# Editing a minibinder against a DUF1330 protein

The target is a DUF1330 domain-containing protein from Pseudomonadota, or possibly one domain of it.

Target sequence: MKGYWIVRCHVYDHEEFLKYVEISQSIVEKFGGSFLIRGGKQLEKETTGYERTVVVEFPDFITAKECYESNEYQKALSHINKSANRTVAIVEGLT

Starting binder: SMKELYRQLIVIRAEFKRDGSLSDASYDKLIELYAQARKLGEKNGTETPEYQQFKKVAVDLFADLQ

The predicted pose of the binder on its target:
Amino acid sequence: MKGYWIVRCHVYDHEEFLKYVEISQSIVEKFGGSFLIRGGKQLEKETTGYERTVVVEFPDFITAKECYESNEYQKALSHINKSANRTVAIVEGLT
Amino acid sequence: SMKELYRQLIVIRAEFKRDGSLSDASYDKLIELYAQARKLGEKNGTETPEYQQFKKVAVDLFADLQ
């Protein structure tokens, strides 16, 4: 069964956030992650204010967890702390 | 050079203006160009007109992709 990052972001400093994006993209790819949604068009219906949605698919739940918990990714989060408010869930898919 | 990076950035911006979106390849290229520009800025300084022009366009484009 696949593992997923389900992420909703409010970005208040785009320059700083872009540093996170450049660093995190290679980390995600190293762990075999694939971006299925990356800031595409969206309509927020409930609990609004999170204009950017990202969904990453990983080979399994454990890999999704290990990517998030990796030293490299945790170091990249310093840029998030200066740039965005996020909800992040690591979830298992049906298939 | 910053000039070459800017030229490539403008091609990506034109794709966005035409299509309202970027292909995955163009998105990846945007991120790569930004990383390369930051490295050049670290080497040559970030207050040059060329660096500031690149940064403004890249950051604005990224914000518009939301």
């Amino acid at each position: 069964m696949k593992g997923y990052w389900i992420v909703r972001c409010h970005v208040y400093d785009h320059e700083e956030f872009l540093k996170y994006v450049e660093i995190s993209q290679s980390i995600v790819e190293k762990f075999g992650g694939s971006f299925l949604i990356r800031g595409g068009k969206q309509l927020e219906k409930e609990t609004t204010g999170y204009e950017r949605t990202v969904v990453v698919e990983f080979p399994d739940f454990i890999t999704a967890k290990e990517c998030y918990e990796s030293n490299e990714y945790q170091k990249a989060l310093s840029h998030i702390n200066k740039s965005a408010n996020r909800t992040v869930a690591i979830v298992e898919g049906l298939t | 050079s910053m000039k070459e990076l800017y030229r490539q950035l403008i091609v990506i911006r034109a794709e966005f203006k035409r299509d309202g979106s970027l292909s995955d390849a163009s998105y990846d290229k945007l991120i790569e160009l930004y990383a390369q520009a930051r490295k050049l800025g670290e080497k040559n300084g970030t207050e040059t007109p060329e660096y500031q022009q690149f940064k403004k366009v890249a950051v604005d484009l990224f914000a518009d992709l939301q």

Every structure and effect on binding here is a computed prediction, presumably a reasonable guess, and none has been measured.

## 1. Binder positions 35 and 63

What is your verdict on A35→G + A63→R: a help, a hindrance, or neither for binding? A help, the prediction says. Position 35, in the binder's second helix, only grazes target E22 with or without its methyl group. Position 63, in the third helix, rests against target H14 both before and after. The new contact appears elsewhere, between binder Y34 and target K19. Glycine may let the helix settle closer, but this mutant cannot divide the credit. Both edits are kept, and it becomes the current lead.

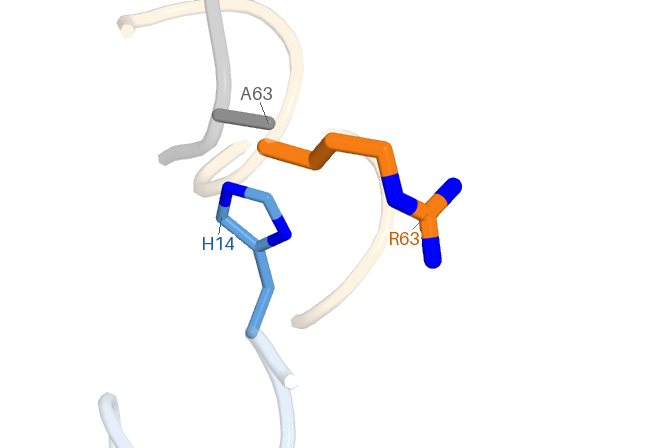
A63→R beside target H14, with the old side chain in gray, the new one in orange and target residues in blue. Throughout, dashed lines are the polar contacts of just the one model drawn; the description keeps to bonds found in a majority of the models.

## 2. Binder position 24

Is D24→N a neutral change for binding? Yes, it is predicted to be neutral. Aspartate and asparagine alike just brush target R38 from the second helix, so the negative charge seems to contribute little. The current lead stands.

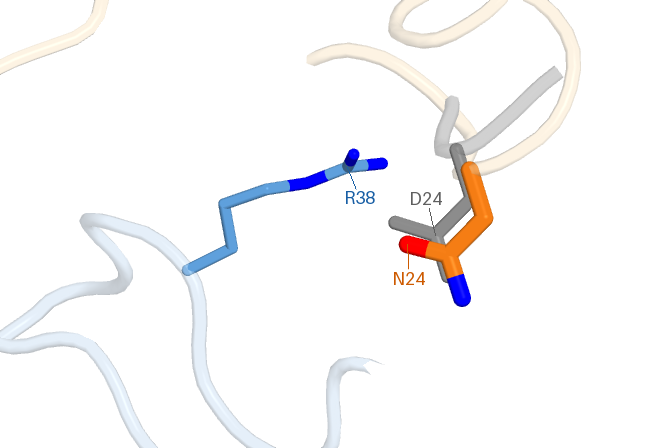
D24→N near target R38.

## 3. Binder position 28

Is complex formation favoured or disfavoured by D28→V? Neither; computed binding is about the same. In the second helix, D28 forms a hydrogen bond to target Q25 and a salt bridge with target R38. Valine gives up both and only skims Q25. Such polar pairs may gain little over their interactions with water. The edit is not kept.

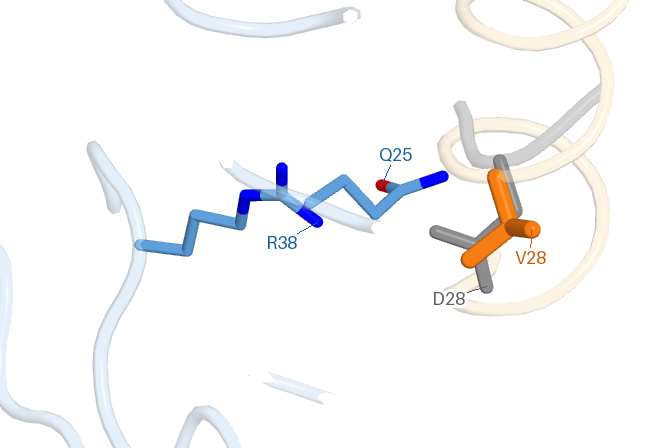
D28→V with target Q25 and R38.

## 4. Binder position 28

Is binding preserved, improved, or reduced following D28→R? Preserved, in the model. Arginine also forfeits the bonds to target Q25 and R38, coming only lightly against target Q25 and E29. Since even a charge reversal is tolerated, this position appears undemanding. D28 stays.

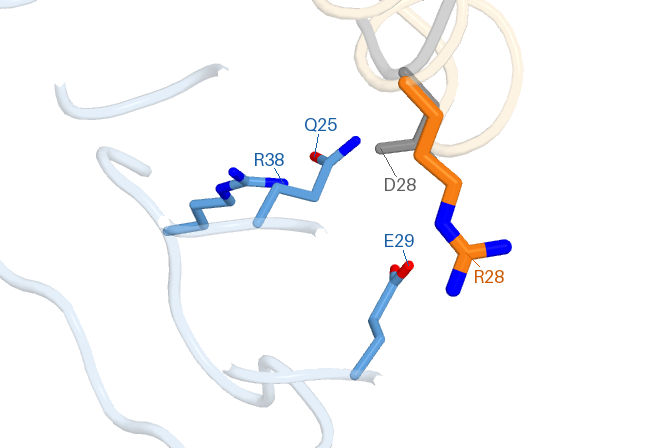
D28→R with target Q25, E29 and R38.

## 5. Binder position 34

True or false: the Y34→R mutant binds less tightly than the current lead. True, and the predicted loss is large. From the second helix, tyrosine lies across target L18 and K19. With arginine the model cannot place the binder reliably, so there are no new contacts to read. Plausibly, a flexible cation is a poor substitute for a ring beside a leucine and a positively charged lysine. Y34 stays.

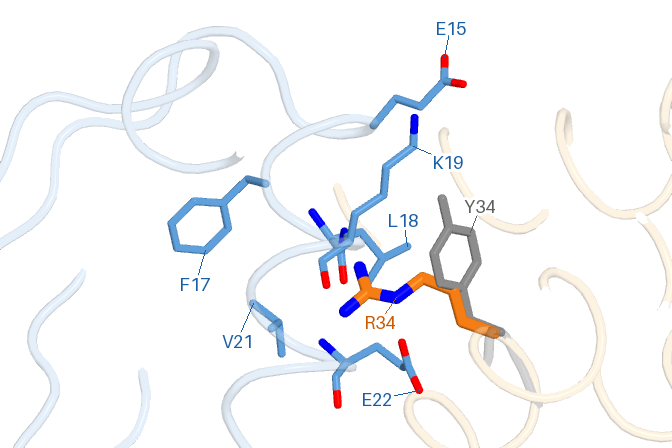
Y34→R, laid onto the earlier design's pose, with target E15, F17, L18, K19, V21 and E22.

## 6. Binder positions 27 and 55

How does Y27→S + K55→A compare with the current lead in affinity? It is predicted to fall far short. Y27, in the second helix, leans on target R38 and hydrogen-bonds to target R52. K55, in the third, lies along target E15 and forms a salt bridge with it. The short replacements are unlikely to reach those partners, and no dependable binding arrangement emerges. Either loss could be responsible, or both, and neither edit is kept.

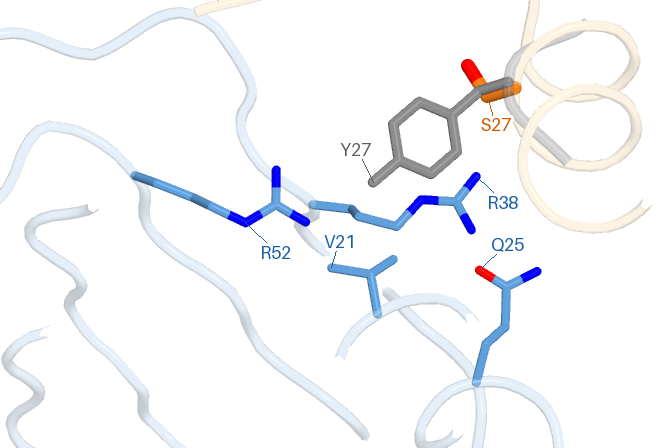
Y27→S, laid onto the earlier design's pose, with target V21, Q25, R38 and R52.

## 7. Binder position 30

Would you call L30→F a help, a hindrance, or neither? A help to predicted binding. Leucine at this spot in the second helix makes no consistent contact with the target, whereas phenylalanine reaches target L18. Binder Y27 loses its hydrogen bond to target R52, but the added hydrophobic contact apparently outweighs that. This mutant becomes the current lead.

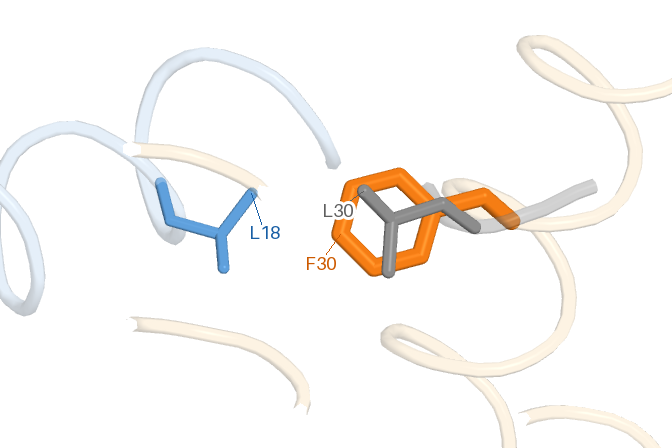
L30→F beside target L18.

## 8. Binder positions 31 and 63

Is I31→W + R63→K neutral as far as binding goes? No, it is predicted to be severely detrimental. I31, in the second helix, nestles against target V21, E22 and Q25, while binder R63 meets target H14. The mutant has no trustworthy docked position. Lysine is a mild substitute for arginine, so crowding by the bulky tryptophan is the likelier cause, though the pair does not isolate it. Both edits are dropped.

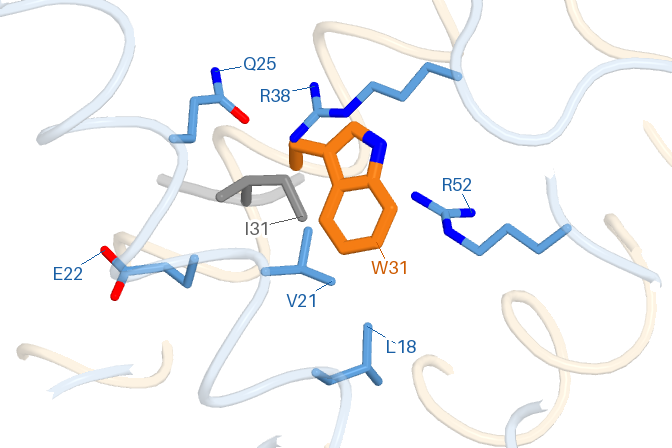
I31→W with target L18, V21, E22, Q25, R38 and R52.

## 9. Binder position 63

Does R63→Q favour or disfavour complex formation? Neither, according to the prediction. Glutamine sits against target H14 just as arginine does, which suggests that this contact needs no positive charge. The current lead keeps R63.

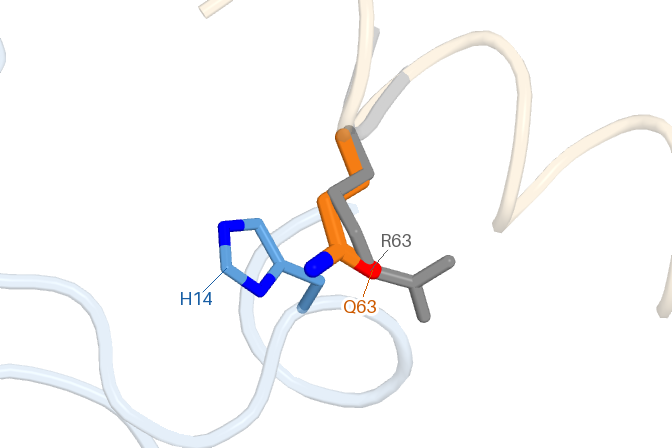
R63→Q beside target H14.

## 10. Binder position 31

After I31→L, is binding preserved, improved, or reduced? Improved, as modelled. Leucine meets the same target residues as isoleucine, V21, E22 and Q25, so the contacts alone do not explain the gain. It branches one carbon farther from the backbone, which generally suits a helix better and may fit this surface more snugly. The mutant becomes the current lead.

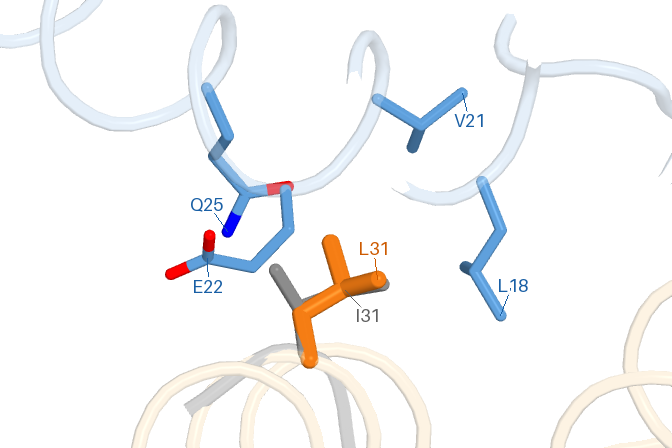
I31→L with target L18, V21, E22 and Q25.

## 11. Binder positions 24 and 28

True or false: D24→K + D28→T weakens binding relative to the current lead. False; predicted binding is roughly equal. D24 gives up its faint contact with target R38, and D28 its bonds to target Q25 and R38. Neither replacement engages the target steadily. As with the earlier edits here, these aspartates look dispensable, but nothing is gained and both remain.

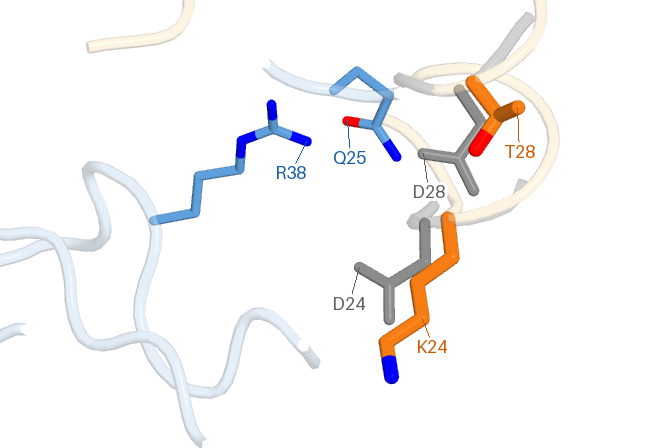
D24→K + D28→T with target Q25 and R38.

## 12. Binder positions 31 and 65

Where does L31→A + L65→F stand against the current lead in affinity? It falls short in the prediction. Alanine keeps target E22 but no longer reaches V21 or Q25. At the end of the binder's third helix, position 65 trades a glancing contact with target G39 for one with G40.

The surrounding interface shifts too. Binder D24 gains a backbone hydrogen bond to target R38, and binder Y27 and F62 pick up target R52. Meanwhile binder D28 loses its hydrogen bond to target Q25, binder Q66 its bond to target R52, and binder Y34 its contact with target E22. The lost bulk at 31 is a reasonable suspect, but the two edits are not separated. Neither is kept.

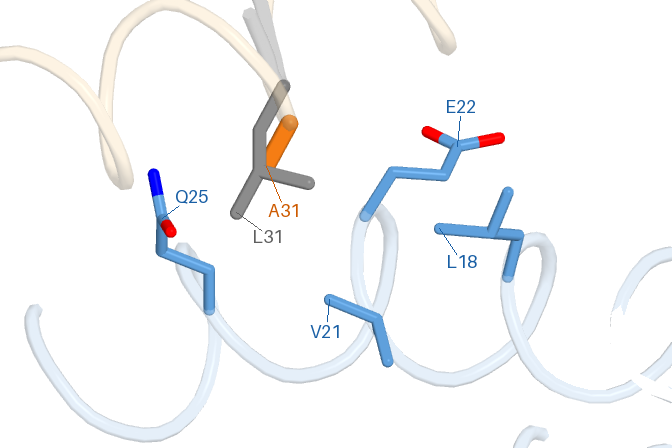
L31→A with target L18, V21, E22 and Q25.

## 13. Binder position 31

Does L31→T help binding, hinder it, or do neither? It is predicted to hinder it greatly. Threonine still meets target E22 and Q25 and even adds a hydrogen bond to Q25, but it loses target V21, as alanine does. The site seems to need a nonpolar side chain long enough to cover that valine, and a hydrogen bond is poor compensation. L31 stays.

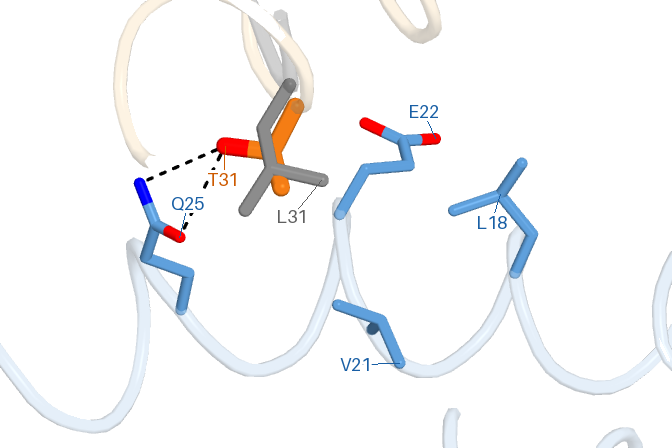
L31→T with target L18, V21, E22 and Q25.

## 14. Binder position 62

Is F62→E a neutral change? No, it is detrimental to computed binding. From the third helix, phenylalanine fits among target H14, F17, L18 and V21. Glutamate hydrogen-bonds to H14 and keeps F17 and L18, but misses V21. Binder L31 also loses target E22, and binder Q66 its hydrogen bond to target R52. Placing a charge in so oily a patch probably costs more than the new bond returns. F62 stays.

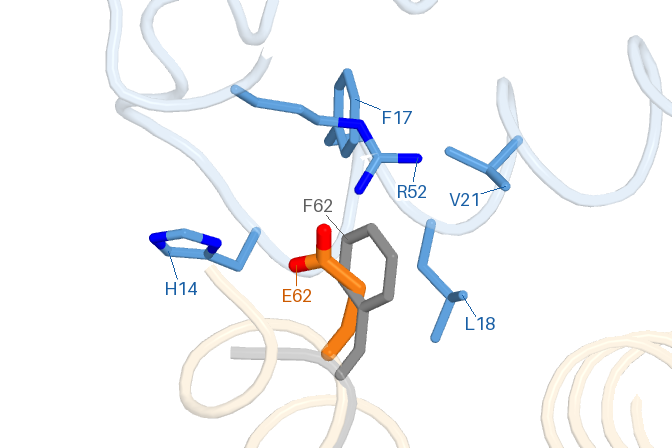
F62→E with target H14, F17, L18, V21 and R52.

## 15. Binder positions 31 and 38

Is the complex favoured or disfavoured by L31→Y + R38→Y? Strongly disfavoured, the model says. In the current lead, L31 covers target V21, E22 and Q25. The binder's own R38, farther along the second helix, lies against target K19 and forms a salt bridge with target E22. With two tyrosines, the binder's placement becomes uncertain. An oversized ring at 31 would echo the tryptophan mutant, but the missing salt bridge could matter as well. Both edits are discarded.

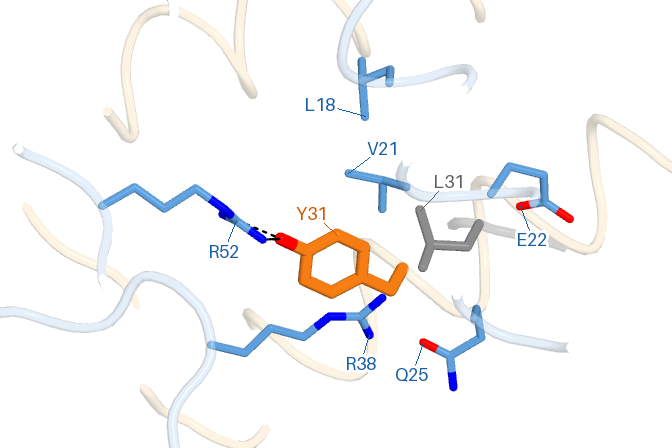
L31→Y with target L18, V21, E22, Q25, R38 and R52.

## 16. Binder position 34

Does Y34→M leave binding preserved, improved, or reduced? Sharply reduced, by prediction. Tyrosine now spans target L18, K19 and E22, and methionine holds only L18 and E22. Other contacts go too: binder L31 with target E22, binder R38 with target K19, and binder V59 with target H14. Taken with the arginine mutant, this suggests that the broad, rigid ring steadies the interface in a way a flexible chain does not. Y34 is retained.

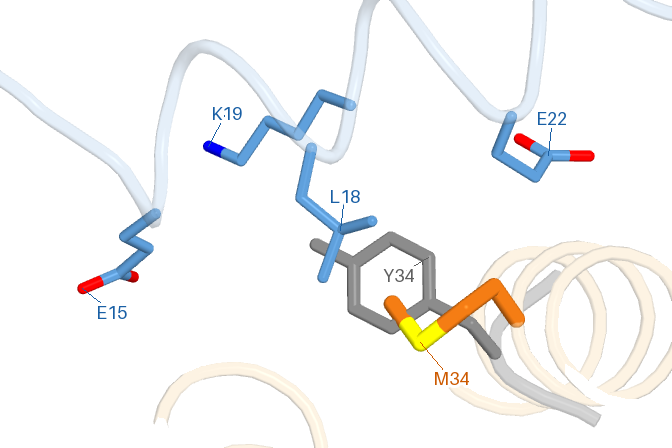
Y34→M with target E15, L18, K19 and E22.

## 17. Binder position 35

True or false: the G35→A mutant binds less tightly than the current lead. True; it is expected to bind far less tightly. Glycine scarcely meets target E22, while the restored methyl group presses against it. Alanine usually stabilises a helix better, so the likely trouble is that it obstructs close approach to the target. This hints that glycine contributed to the first mutant's gain, although neighbouring residues have changed since. G35 stays.

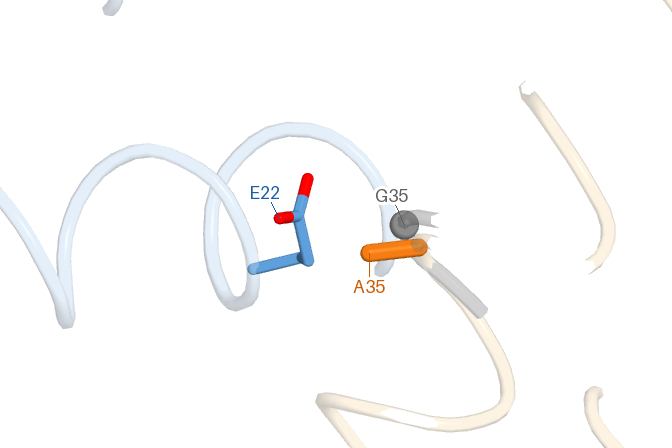
G35→A beside target E22.

## 18. Binder position 62

How does F62→Y measure up to the current lead in affinity? Its predicted affinity is lower. Tyrosine keeps target H14, F17 and L18 but, like glutamate, loses V21. Binder V59 also parts from target H14, and binder Q66 from target R52. The added hydroxyl may shift the ring out of its best fit, again suggesting that this patch prefers a wholly nonpolar partner. F62 remains.

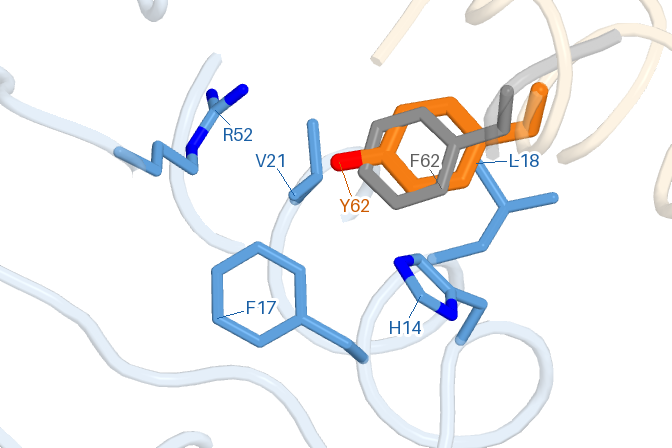
F62→Y with target H14, F17, L18, V21 and R52.

## 19. Binder position 65

What do you make of L65→A: a help, a hindrance, or neither? A help, in the computed complex. Leucine only brushes target G39 from the end of the third helix, and alanine has no lasting target contact. The contacts do not explain the improvement. The edit is kept, and this mutant becomes the current lead.

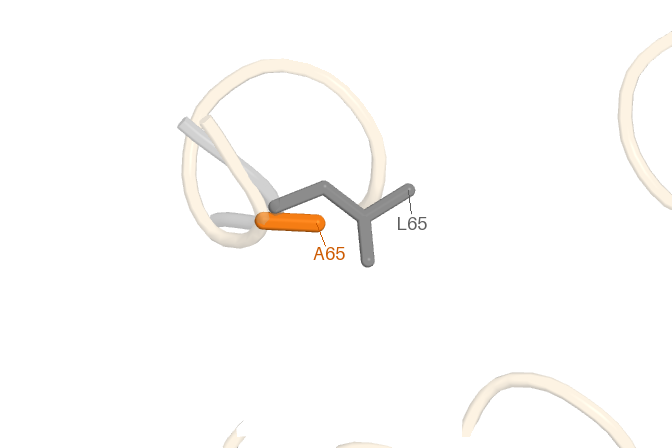
L65→A, with no target residue close enough to be drawn.

## What this target wants from a binder

The best design overall carries L30→F + I31→L + A35→G + A63→R + L65→A. It is predicted to bind far better than the starting binder, with a confidently modelled interface.

Final binder: SMKELYRQLIVIRAEFKRDGSLSDASYDKFLELYGQARKLGEKNGTETPEYQQFKKVAVDLFRDAQ

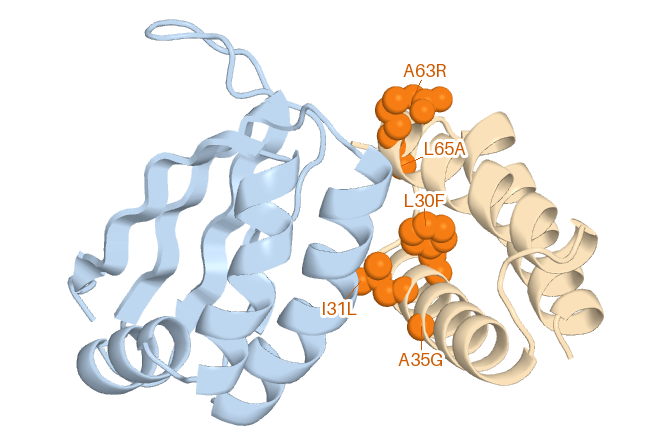
The whole final complex, with the target in pale blue, the binder in pale orange and the side chains that differ from the start as orange spheres.

The predictions favour close, largely nonpolar coverage of the target's helical face from H14 to Q25. On the binder, that means phenylalanine at 30 to reach target L18, leucine at 31 against V21, E22 and Q25, tyrosine at 34 across L18, K19 and E22, and phenylalanine at 62 among H14, F17, L18 and V21. Glycine is preferred at 35, apparently to leave room beside target E22, and alanine at 65, for reasons that remain unclear.

Around this core, binder Y27 engages target R38 and R52, while binder K55 and R38 form salt bridges with target E15 and E22 respectively. These three are prudent to keep, although each was changed only alongside another edit. Binder positions 24 and 28 tolerate changes of charge, even though both pair with target R38 in the final complex, and 63 accepts glutamine in place of arginine.

The predictions argue against flexible replacements for the ring at 34, polar groups at 62, a short polar residue at 31 and even a methyl group at 35. Alanine and large aromatics at 31 also look unfavourable, on the weaker evidence of paired edits. Above all, they favour keeping target V21 covered: at both 31 and 62, a new hydrogen bond fails to make up for losing it.